The target is an EF-hand domain-containing protein from Bacillales.

Target sequence: MVINKGGNLSKAYFKAYFSLIRNSRQCTLEEAKEITFVRLFRNDETTRGDISYEHFIEAYKELKE

Starting binder, the first parent sequence: DEEEEESELVIIAEMLQDEEAEIIEILRANGSPELIRSVTSSFKKLVEAFKEDVEALLDDDDAEELIEILEDIADSFKDQATEIIENQ

Backbone model:
């Protein structure tokens, strides 16, 4: 049984988180991505599981455009 | 599985409370009313997105309990943001 549904944050969560960080700190998307990775992933892409990391990257890519 | 999921989501909620405190300090130091309102909206949207994740990941009883905590966090942010604007 795959448990990747549990504990996996959505792409919508990460998009909202990026927006909050960019808005509150008046920083770039790249700076927001780094801050998010430090705080939510503790500089380790496996901290929240592969699905959350994939959602984090997808959210970044959507906002980068 | 659900106990692991609930513990993870509680940890993330605690991180959100820490983020709230840090952002409020930023707004106290340098926030214009327009920035404060904009950031408050952004914070509420994040809480709403997280509530949807919680509903998708936890059973009804556990989700409801965590959602109440998340709503309290959003209310606390809004109250502090309002206070900052009123004291300017």
């Amino acid at each position: 049984m795959v448990i990747n549904k549990g504990g996996n944050l959505s792409k919508a969560y990460f998009k909202a988180y990026f927006s909050l960080i960019r808005n509150s700190r008046q920083c770039t998307l790249e700076e927001a991505k780094e801050i998010t990775f430090v705080r939510l992933f503790r500089n380790d892409e496996t901290t929240r599981g592969d699905i959350s990391y994939e959602h984090f990257i997808e959210a970044y890519k959507e906002l980068k455009e | 599985d659900e106990e692991e999921e609930e513990s993870e989501l509680v940890i993330i909620a605690e991180m959100l409370q820490d983020e709230e405190a840090e952002i409020i300090e930023i707004l106290r130091a340098n926030g214009s009313p327009e920035l404060i309102r904009s950031v408050t909206s952004s914070f509420k949207k994040l809480v709403e997105a997280f509530k949807e994740d919680v509903e998708a990941l936890l059973d009804d009883d556990d989700a409801e309990e965590l959602i109440e905590i998340l709503e309290d966090i959003a209310d606390s942010f809004k109250d502090q943001a309002t206070e900052i604007i009123e004291n300017q």

Nothing here was measured at the bench: the structures are computed, and each effect was called from how favorably a structure prediction model rated the interface.

### Mutant 1: Met15Tyr, Ala49Leu, Leu57Gln

Together, Met15Tyr, Ala49Leu and Leu57Gln were predicted to weaken binding to the target, so the parent sequence stayed as it was. In helix 1, Met15 had only brushed the target's Arg39, Leu40, Arg42 and Arg48; Tyr15 lay against Arg39 and Leu40 and hydrogen-bonded to Arg42. In helix 2, Leu49 pressed on the target's Ala12 and Tyr13, which Ala49 had touched lightly. Leu57, also in helix 2, had covered Lys5 and Gly6, whereas Gln57 moved to Asn8 and hydrogen-bonded to its backbone. Most of these changes look like gains, so the contacts do not explain the loss.

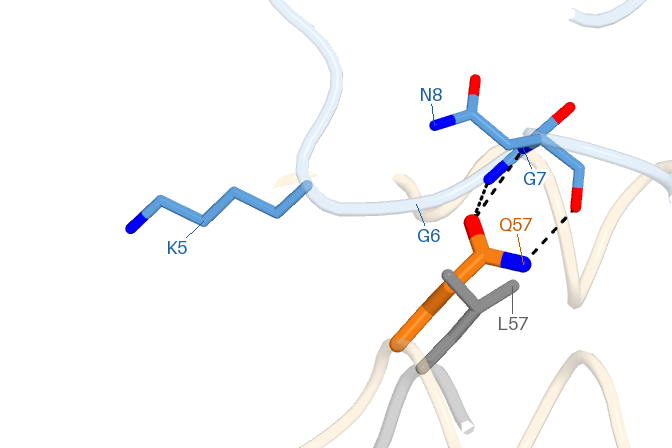
Close-up of Leu57Gln, with the old side chain in gray, the new one in orange and the target's Lys5, Gly6, Gly7 and Asn8 in blue. In every panel, a dashed line is a polar contact in that particular model; the text goes by what most predictions agree on, which may be fewer bonds.

### Mutant 2: Asp1Thr, Ile26Leu, Phe43Tyr

The binder bearing Asp1Thr, Ile26Leu and Phe43Tyr was predicted to engage the target about as tightly as the parent sequence did, and it was not carried forward. Residue 1, in a loop, met nothing on the target before or after. In helix 1, Leu26 rested on the target's Arg25 just as Ile26 had. In helix 2, Tyr43 kept the contact of Phe43 with Leu20. These substitutions preserved size and greasy character where they touched the target, which probably accounts for the small effect. The binder's Glu19 did lose its salt bridge with Arg25, without any visible penalty.

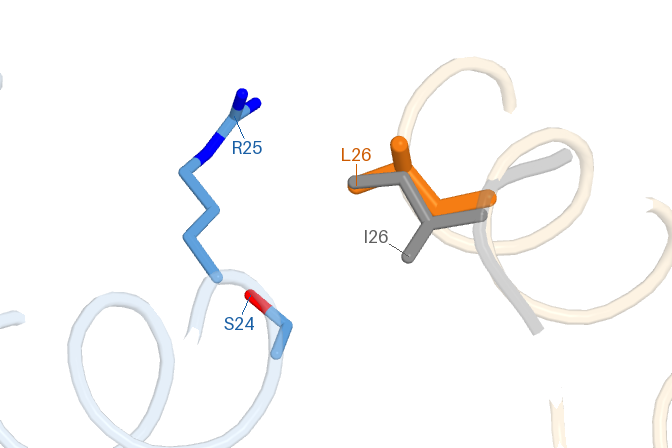
Close-up of Ile26Leu beside the target's Ser24 and Arg25.

### Mutant 3: Glu22Arg, Leu35Phe

In the Glu22Arg, Leu35Phe variant, the binder's hold on the target was predicted to be about unchanged, and the parent sequence was kept. Glu22, in helix 1, had formed salt bridges with the target's Arg25 and Arg39. Arg22 placed a like charge near both, though it still lay along Arg39. At the start of helix 2, Phe35 settled against Ser24 and Gln26, where Leu35 had made only slight contact with Asn23 and Gln26. Perhaps the larger ring offset the lost charge pairing, but the two substitutions were not separated.

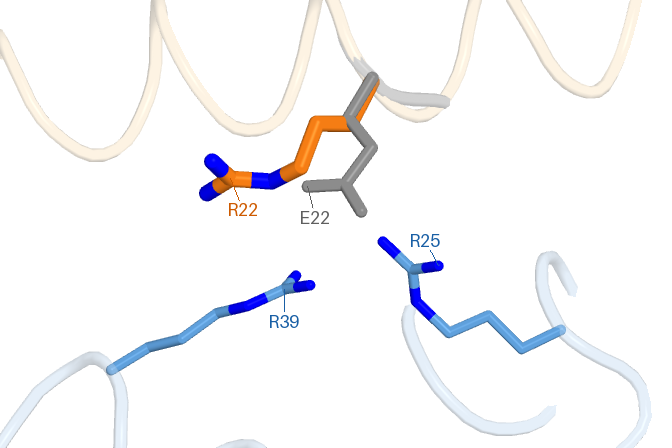
Close-up of Glu22Arg beside the target's Arg25 and Arg39.

### Mutant 4: Glu19Tyr, Phe43Pro, Leu46Lys

My guess, following the prediction, is that Glu19Tyr, Phe43Pro and Leu46Lys weakened binding by a wide margin; the parent sequence stood. Glu19, in helix 1, had hydrogen-bonded to the target's Tyr17 and paired with Arg25 and Arg39. In helix 2, Phe43 had covered Leu20, and Leu46 had nestled among Tyr13, Ala16 and Tyr17. The model could not place this mutant reliably, so its new contacts cannot be read. One likely contributor is Lys46, which brought a charge to a largely hydrophobic patch.

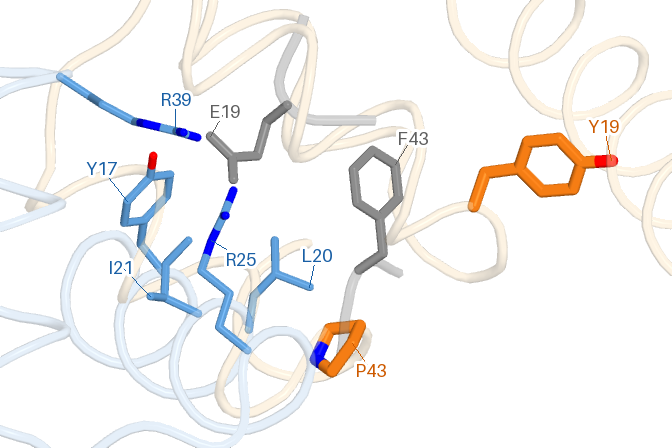
Close-up of Glu19Tyr and Phe43Pro, with the variant laid onto the earlier design's pose, beside the target's Tyr17, Leu20, Ile21, Arg25 and Arg39.

### Mutant 5: Ser42Val, Leu46Lys

With Ser42Val and Leu46Lys, the binder may well have bound the target far less avidly, according to the prediction, and the parent sequence was retained. Both positions lie in helix 2. Ser42 had touched the target's Leu20 and hydrogen-bonded to Asn23, while Leu46 had filled the space by Tyr13, Ala16 and Tyr17. Again no dependable placement emerged. Lys46 was shared with the previous mutant, which fits the idea that a charge is unwelcome there, though Val42 also gave up a polar group facing Asn23.

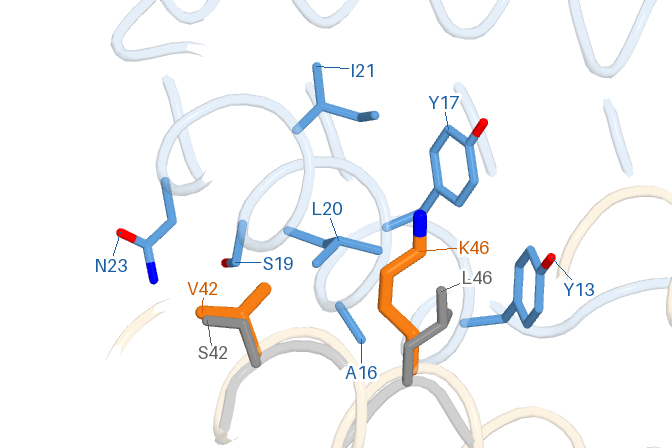
Close-up of Leu46Lys and Ser42Val, with the variant laid onto the earlier design's pose, beside the target's Tyr13, Ala16, Tyr17, Ser19, Leu20, Ile21 and Asn23.

### Mutant 6: Ile11Ala, Leu35Phe, Leu57Phe

Ile11Ala, Leu35Phe and Leu57Phe were together predicted to leave binding to the target about unchanged, and the parent sequence remained in place. Ile11, in helix 1, had only grazed the target's Arg48, and Ala11 made no steady contact. In helix 2, Phe35 again rested on Ser24 and Gln26, and Phe57 sat against Gly6 and Asn8 where Leu57 had covered Lys5 and Gly6. Swapping one hydrophobic side chain for another at position 57 probably changed little, though the three effects cannot be told apart.

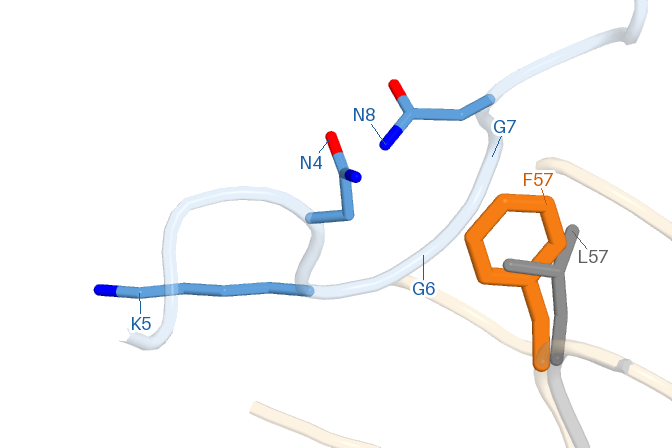
Close-up of Leu57Phe beside the target's Asn4, Lys5, Gly6, Gly7 and Asn8.

### Mutant 7: Glu19Gln, Glu22Leu, Leu35Phe, Ser38Glu

The binder bearing Glu19Gln, Glu22Leu, Leu35Phe and Ser38Glu was predicted to engage the target about as tightly as the parent sequence did, and it was set aside. In helix 1, Gln19 gave up the salt bridges of Glu19 but hydrogen-bonded to the target's Tyr17 and Arg39; Leu22 merely skimmed Arg39. In helix 2, Phe35 pressed on Ser24 and Gln26, while Glu38 lost the hydrogen bonds Ser38 had made to Asn23. The binder's Ile26 also left Arg25. So much lost polar contact at no predicted cost suggests that these charge pairs were not essential, at least in this combination.

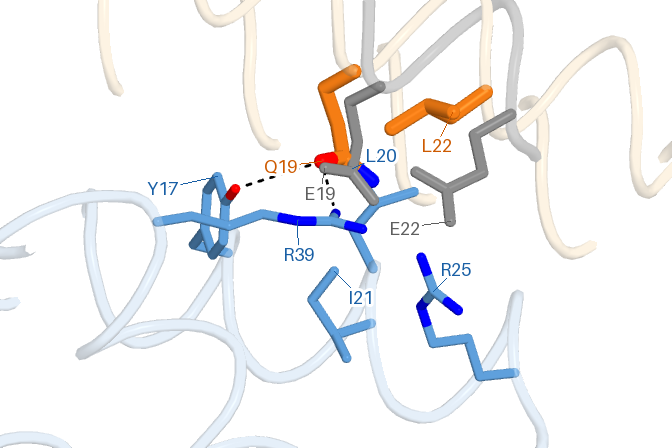
Close-up of Glu19Gln and Glu22Leu beside the target's Tyr17, Leu20, Ile21, Arg25 and Arg39.

### Mutant 8: Glu8Leu, Ile12Ala

In the Glu8Leu, Ile12Ala variant, the binder's hold on the target was predicted to be weaker, and the parent sequence was kept. Both residues sit in helix 1. Glu8 had formed a salt bridge with the target's Arg48; Leu8 turned to Leu9 and Leu40 instead. Ile12 had leaned on Leu9, which the smaller Ala12 only grazed, along with Tyr13. The binder's Met15 gained contact with Tyr17, Arg39 and Leu40, evidently not enough to compensate. Losing the opposite charge beside Arg48 may be part of the reason.

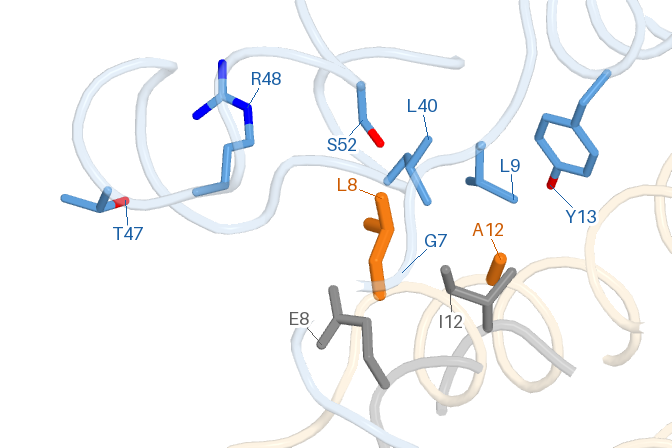
Close-up of Glu8Leu and Ile12Ala beside the target's Gly7, Leu9, Tyr13, Leu40, Thr47, Arg48 and Ser52.

### Mutant 9: Glu22Asp, Phe43Glu, Leu46Phe

My guess, following the prediction, is that Glu22Asp, Phe43Glu and Leu46Phe left binding about unchanged; the parent sequence was not replaced. In helix 1, Asp22 kept both salt bridges, to the target's Arg25 and Arg39. In helix 2, Glu43 scarcely met Leu20, which Phe43 had covered. Phe46, however, kept the contacts of Leu46 with Tyr13, Ala16 and Tyr17 and reached Leu20 as well. The larger aromatic ring at 46 may have made up for what was lost at 43.

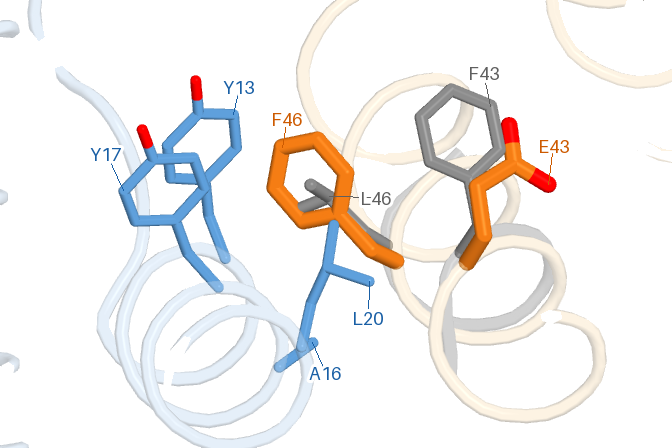
Close-up of Leu46Phe and Phe43Glu beside the target's Tyr13, Ala16, Tyr17 and Leu20.

### Mutant 10: Ile11Thr, Ile12Lys, Val39Asn, Asp53Tyr

With Ile11Thr, Ile12Lys, Val39Asn and Asp53Tyr, the binder may well have bound the target far less avidly, by the model's prediction, and the parent sequence was retained. In helix 1, Thr11 lost a faint contact with the target's Arg48, and Lys12 still lay on Leu9. In helix 2, Asn39 stayed by Asn23 and Ser24 and hydrogen-bonded to the backbone of Ser24. Asp53 had hydrogen-bonded to Ser10; Tyr53 instead bonded to the backbone of Gly7, Asn8 and Leu9. The unedited Glu8 lost its salt bridge with Arg48, and that lost charge pairing may have contributed.

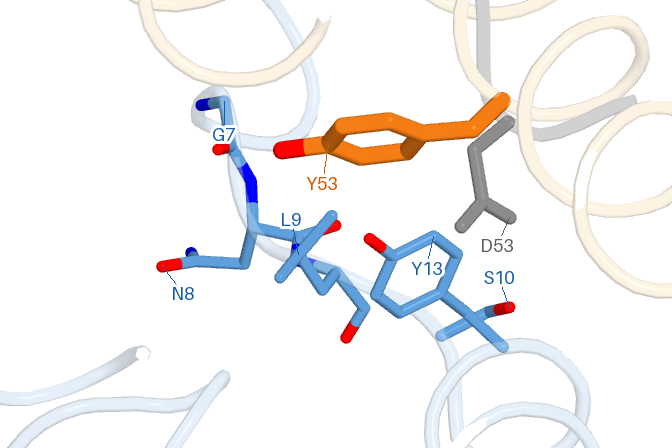
Close-up of Asp53Tyr beside the target's Gly7, Asn8, Leu9, Ser10 and Tyr13.

### Mutant 11: Asp1Glu, Glu22Leu, Val39Asn, Phe43Ser

Asp1Glu, Glu22Leu, Val39Asn and Phe43Ser were together predicted to weaken binding to the target severely, so the parent sequence stood. Glu1 touched nothing, as before. In helix 1, Leu22 exchanged salt bridges for contact with the target's Tyr17, Leu20 and Ile21. In helix 2, Asn39 kept Ser24 but lost Asn23, and Ser43 hardly reached Leu20. Losing hydrophobic surface at 39 and 43 is a plausible cause. Leu22 had been tolerated in another combination, so it is a less obvious suspect.

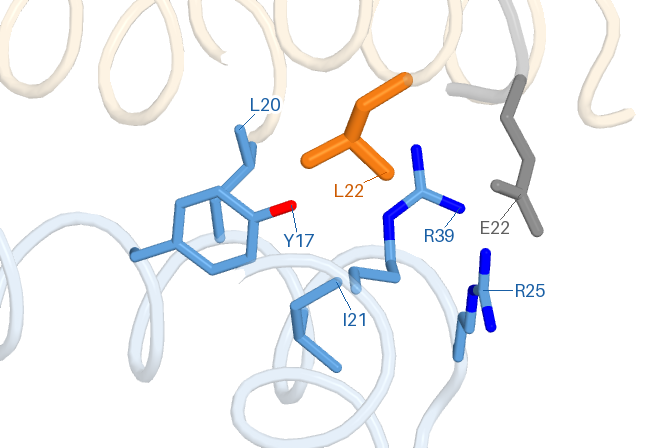
Close-up of Glu22Leu, with the old binder laid onto the new pose, beside the target's Tyr17, Leu20, Ile21, Arg25 and Arg39.

### Mutant 12: Val39Met, Phe50Leu, Asp53Ser

The binder bearing Val39Met, Phe50Leu and Asp53Ser was predicted to engage the target less tightly than the parent sequence did, and it was not carried forward. All three positions are in helix 2. Met39 kept the target's Asn23 and Ser24 and added Leu20. Leu50 stayed on Tyr13 but lost Leu9, which Phe50 had also covered. Ser53 hydrogen-bonded to the backbone of Asn8, abandoning the bonds Asp53 had made to Ser10. The smaller side chains at 50 and 53 may have cost more than Met39 added.

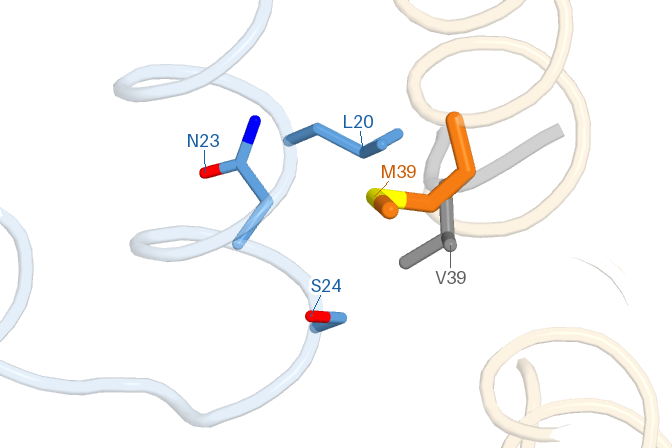
Close-up of Val39Met beside the target's Leu20, Asn23 and Ser24.

### Mutant 13: Glu19Asp, Val39Tyr, Phe43Lys, Asp53Leu

In the Glu19Asp, Val39Tyr, Phe43Lys, Asp53Leu variant, the binder's hold on the target was predicted to be far weaker, and the parent sequence was kept. Before the change, Glu19 in helix 1 had engaged the target's Tyr17, Arg25 and Arg39. In helix 2, Val39 had sat by Asn23 and Ser24, Phe43 by Leu20, and Asp53 by Leu9 and Ser10. No trustworthy placement was found afterward. Leu53 could not replace the polar contacts of Asp53 with Ser10, which may have hurt, but the blame cannot be divided among four substitutions.

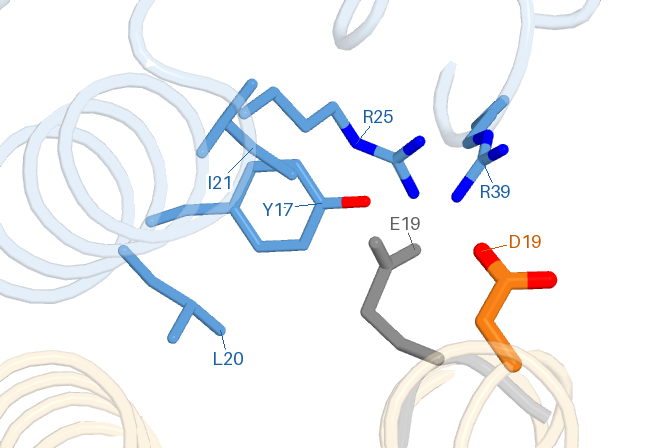
Close-up of Glu19Asp, with the variant laid onto the earlier design's pose, beside the target's Tyr17, Leu20, Ile21, Arg25 and Arg39.

### Mutant 14: Glu19Gln, Leu46Asp, Phe50Leu, Asp53Glu

My guess, following the prediction, is that Glu19Gln, Leu46Asp, Phe50Leu and Asp53Glu weakened binding by a wide margin; the parent sequence was unchanged. Gln19, in helix 1, had been tolerated in an earlier mixture. In helix 2, Leu46 had met the target's Tyr13, Ala16 and Tyr17, Phe50 had covered Leu9 and Tyr13, and Asp53 had bonded to Ser10. The new pose was too uncertain to interpret. Asp46 is a reasonable suspect, since it put a negative charge where a hydrophobic side chain had been.

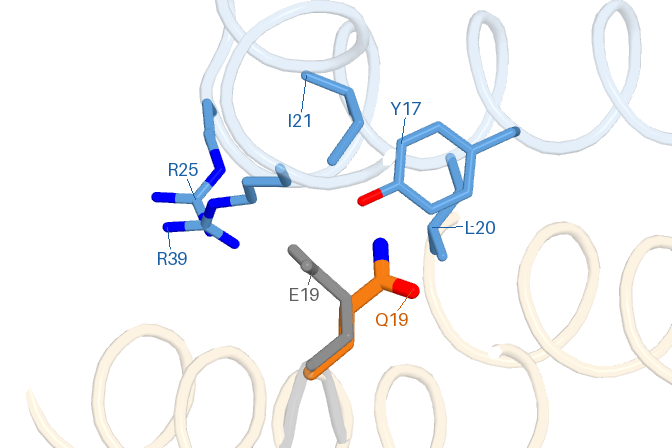
Close-up of Glu19Gln, with the variant laid onto the earlier design's pose, beside the target's Tyr17, Leu20, Ile21, Arg25 and Arg39.

### Mutant 15: Phe43Ile, Lys45Glu, Leu46Glu

With Phe43Ile, Lys45Glu and Leu46Glu, the binder may well have bound the target far less avidly, as the model predicted, and the parent sequence stayed. All three lie in helix 2. Phe43 had covered the target's Leu20, Lys45 had only skimmed Ala16, and Leu46 had occupied the patch of Tyr13, Ala16 and Tyr17. The model gave no reliable new placement. Ile43 remained hydrophobic, so the charge of Glu46 seems the likelier problem, though neither was tested alone.

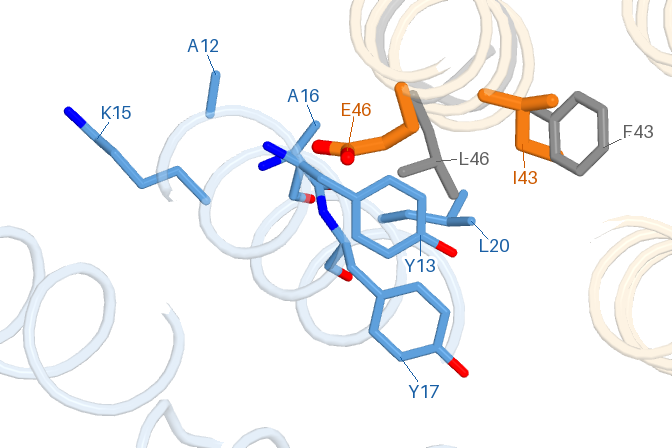
Close-up of Leu46Glu and Phe43Ile, with the variant laid onto the earlier design's pose, beside the target's Ala12, Tyr13, Lys15, Ala16, Tyr17 and Leu20.

### Mutant 16: Glu6Leu, Leu9Tyr

Glu6Leu and Leu9Tyr were together predicted to strengthen binding to the target, and this mutant became the new parent sequence. Both residues are in helix 1, and neither had met the target steadily. Leu6 still did not. Tyr9 reached the loop near the start of the target, lying against Gly7 and Leu9 and hydrogen-bonding to the backbone of Asn8. An aromatic side chain with a polar end could plausibly serve both contacts. They point to Tyr9, but a share for Leu6 cannot be excluded.

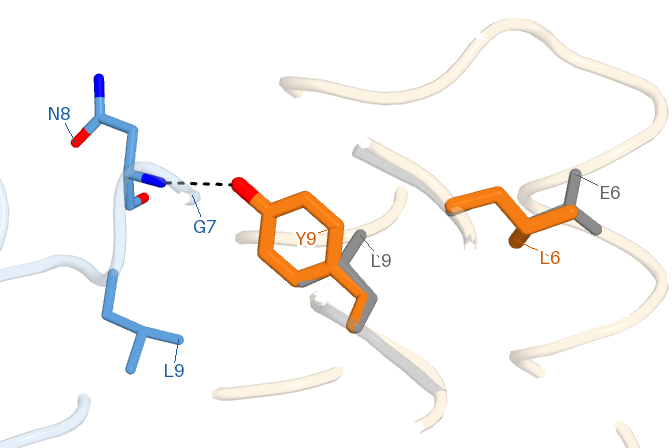
Close-up of Leu9Tyr and Glu6Leu beside the target's Gly7, Asn8 and Leu9.

### Mutant 17: Glu8Arg, Ile23Leu

The binder bearing Glu8Arg and Ile23Leu was predicted to engage the target less tightly than the parent sequence did, so it was not carried forward. Both positions are in helix 1. Glu8 had rested on the target's Gly6 and formed a salt bridge with Arg48; Arg8 only grazed Lys5 and Arg48. Leu23 stayed on Leu20 but lost the contact Ile23 had made with Ser24. Placing a positive charge near Lys5 and Arg48 probably did harm, in keeping with the earlier loss when Glu8 became Leu.

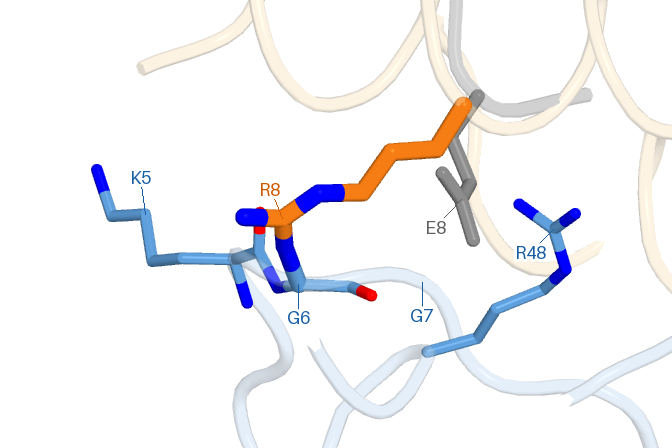
Close-up of Glu8Arg beside the target's Lys5, Gly6, Gly7 and Arg48.

### Mutant 18: Asp1Ser, Met15Leu, Ser42Asn

In the Asp1Ser, Met15Leu, Ser42Asn variant, the binder's hold on the target was predicted to be stronger, and this mutant became the parent sequence. Ser1, in the loop, made no steady contact. Leu15, in helix 1, brushed the target's Arg39 and Leu40 much as Met15 had. In helix 2, Asn42 kept what Ser42 had offered: contact with Leu20 and a hydrogen bond to Asn23. The binder's Glu19 also gained contact with Ile21. Such small differences do not explain the improvement.

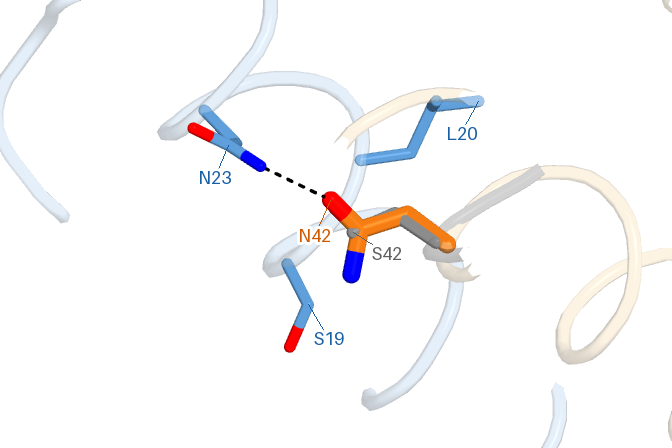
Close-up of Ser42Asn beside the target's Ser19, Leu20 and Asn23.

### Mutant 19: Glu19Thr, Ile23Val, Lys45Asn, Leu57Gly

My guess, following the prediction, is that Glu19Thr, Ile23Val, Lys45Asn and Leu57Gly strengthened binding, and this mutant became the parent sequence. In helix 1, Thr19 kept the hydrogen bond to the target's Tyr17 but gave up the salt bridges with Arg25 and Arg39. Val23 still covered Leu20 and Ser24. In helix 2, Asn45 only skimmed Ala16, as Lys45 had, and Gly57 no longer touched Asn8. On balance contacts were lost, so they do not account for the gain.

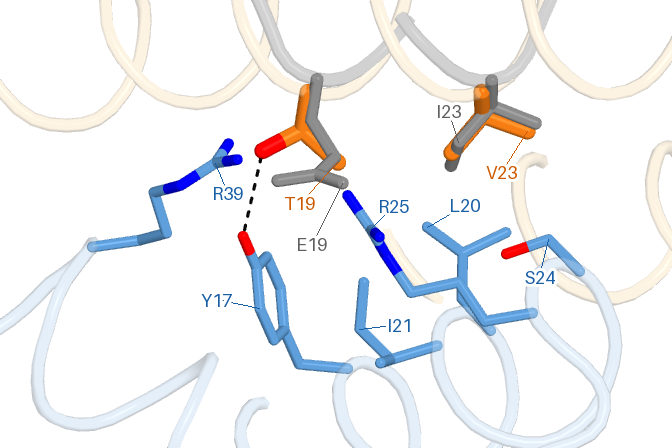
Close-up of Glu19Thr and Ile23Val beside the target's Tyr17, Leu20, Ile21, Ser24, Arg25 and Arg39.

### The best design

Mutant 19 was the overall best, with predicted binding far stronger than that of the starting design.

Final sequence: SEEEELSEYVIIAELLQDTEAEVIEILRANGSPELIRSVTSNFKNLVEAFKEDVEAGLDDDDAEELIEILEDIADSFKDQATEIIENQ

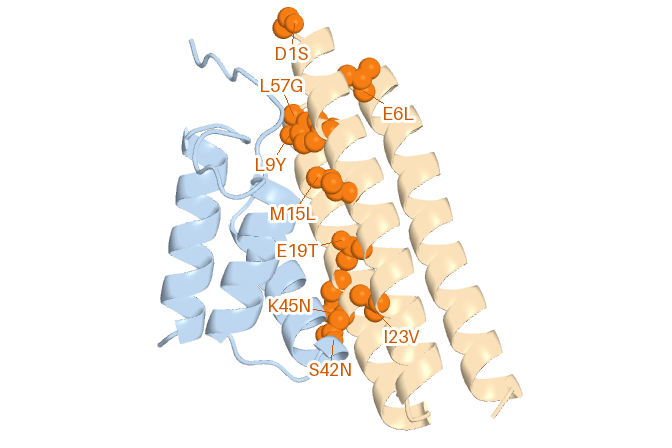
The whole final complex, with the target in pale blue, the binder in pale orange and the side chains that differ from the start as orange spheres.

### What this target wants from a binder

The predictions favor a hydrophobic core on helix 2. Position 46 should carry Leu, facing the target's Tyr13, Ala16 and Tyr17. Phe was tolerated there, but every mixture that put Lys, Asp or Glu at 46 fared far worse. Phe43 covers Leu20, and Tyr was an acceptable stand-in; Glu passed only alongside Phe46. Val39 and Phe50 are best kept, since every mixture that altered either one lost ground.

Polar groups matter at the edges. Glu8 suits Arg48, and both Leu and Arg there came with weaker predicted binding. Asp53 suits Ser10, and no mixture replacing it succeeded. Ser or Asn at 42 can hydrogen-bond to Asn23. Tyr9 appears to serve the Gly7 to Leu9 loop well, and Ile12 is worth keeping against Leu9.

Other positions look more forgiving. Position 19 did not need its charge, as Gln and Thr both appeared in mixtures that held or gained, and position 22 accepted Asp, Arg and, once, Leu. Position 57 can apparently do without a side chain. The main things to avoid are charges at 46, and a lost or reversed charge at 8. Because every mutant combined substitutions, these remain computed tendencies, not isolated effects.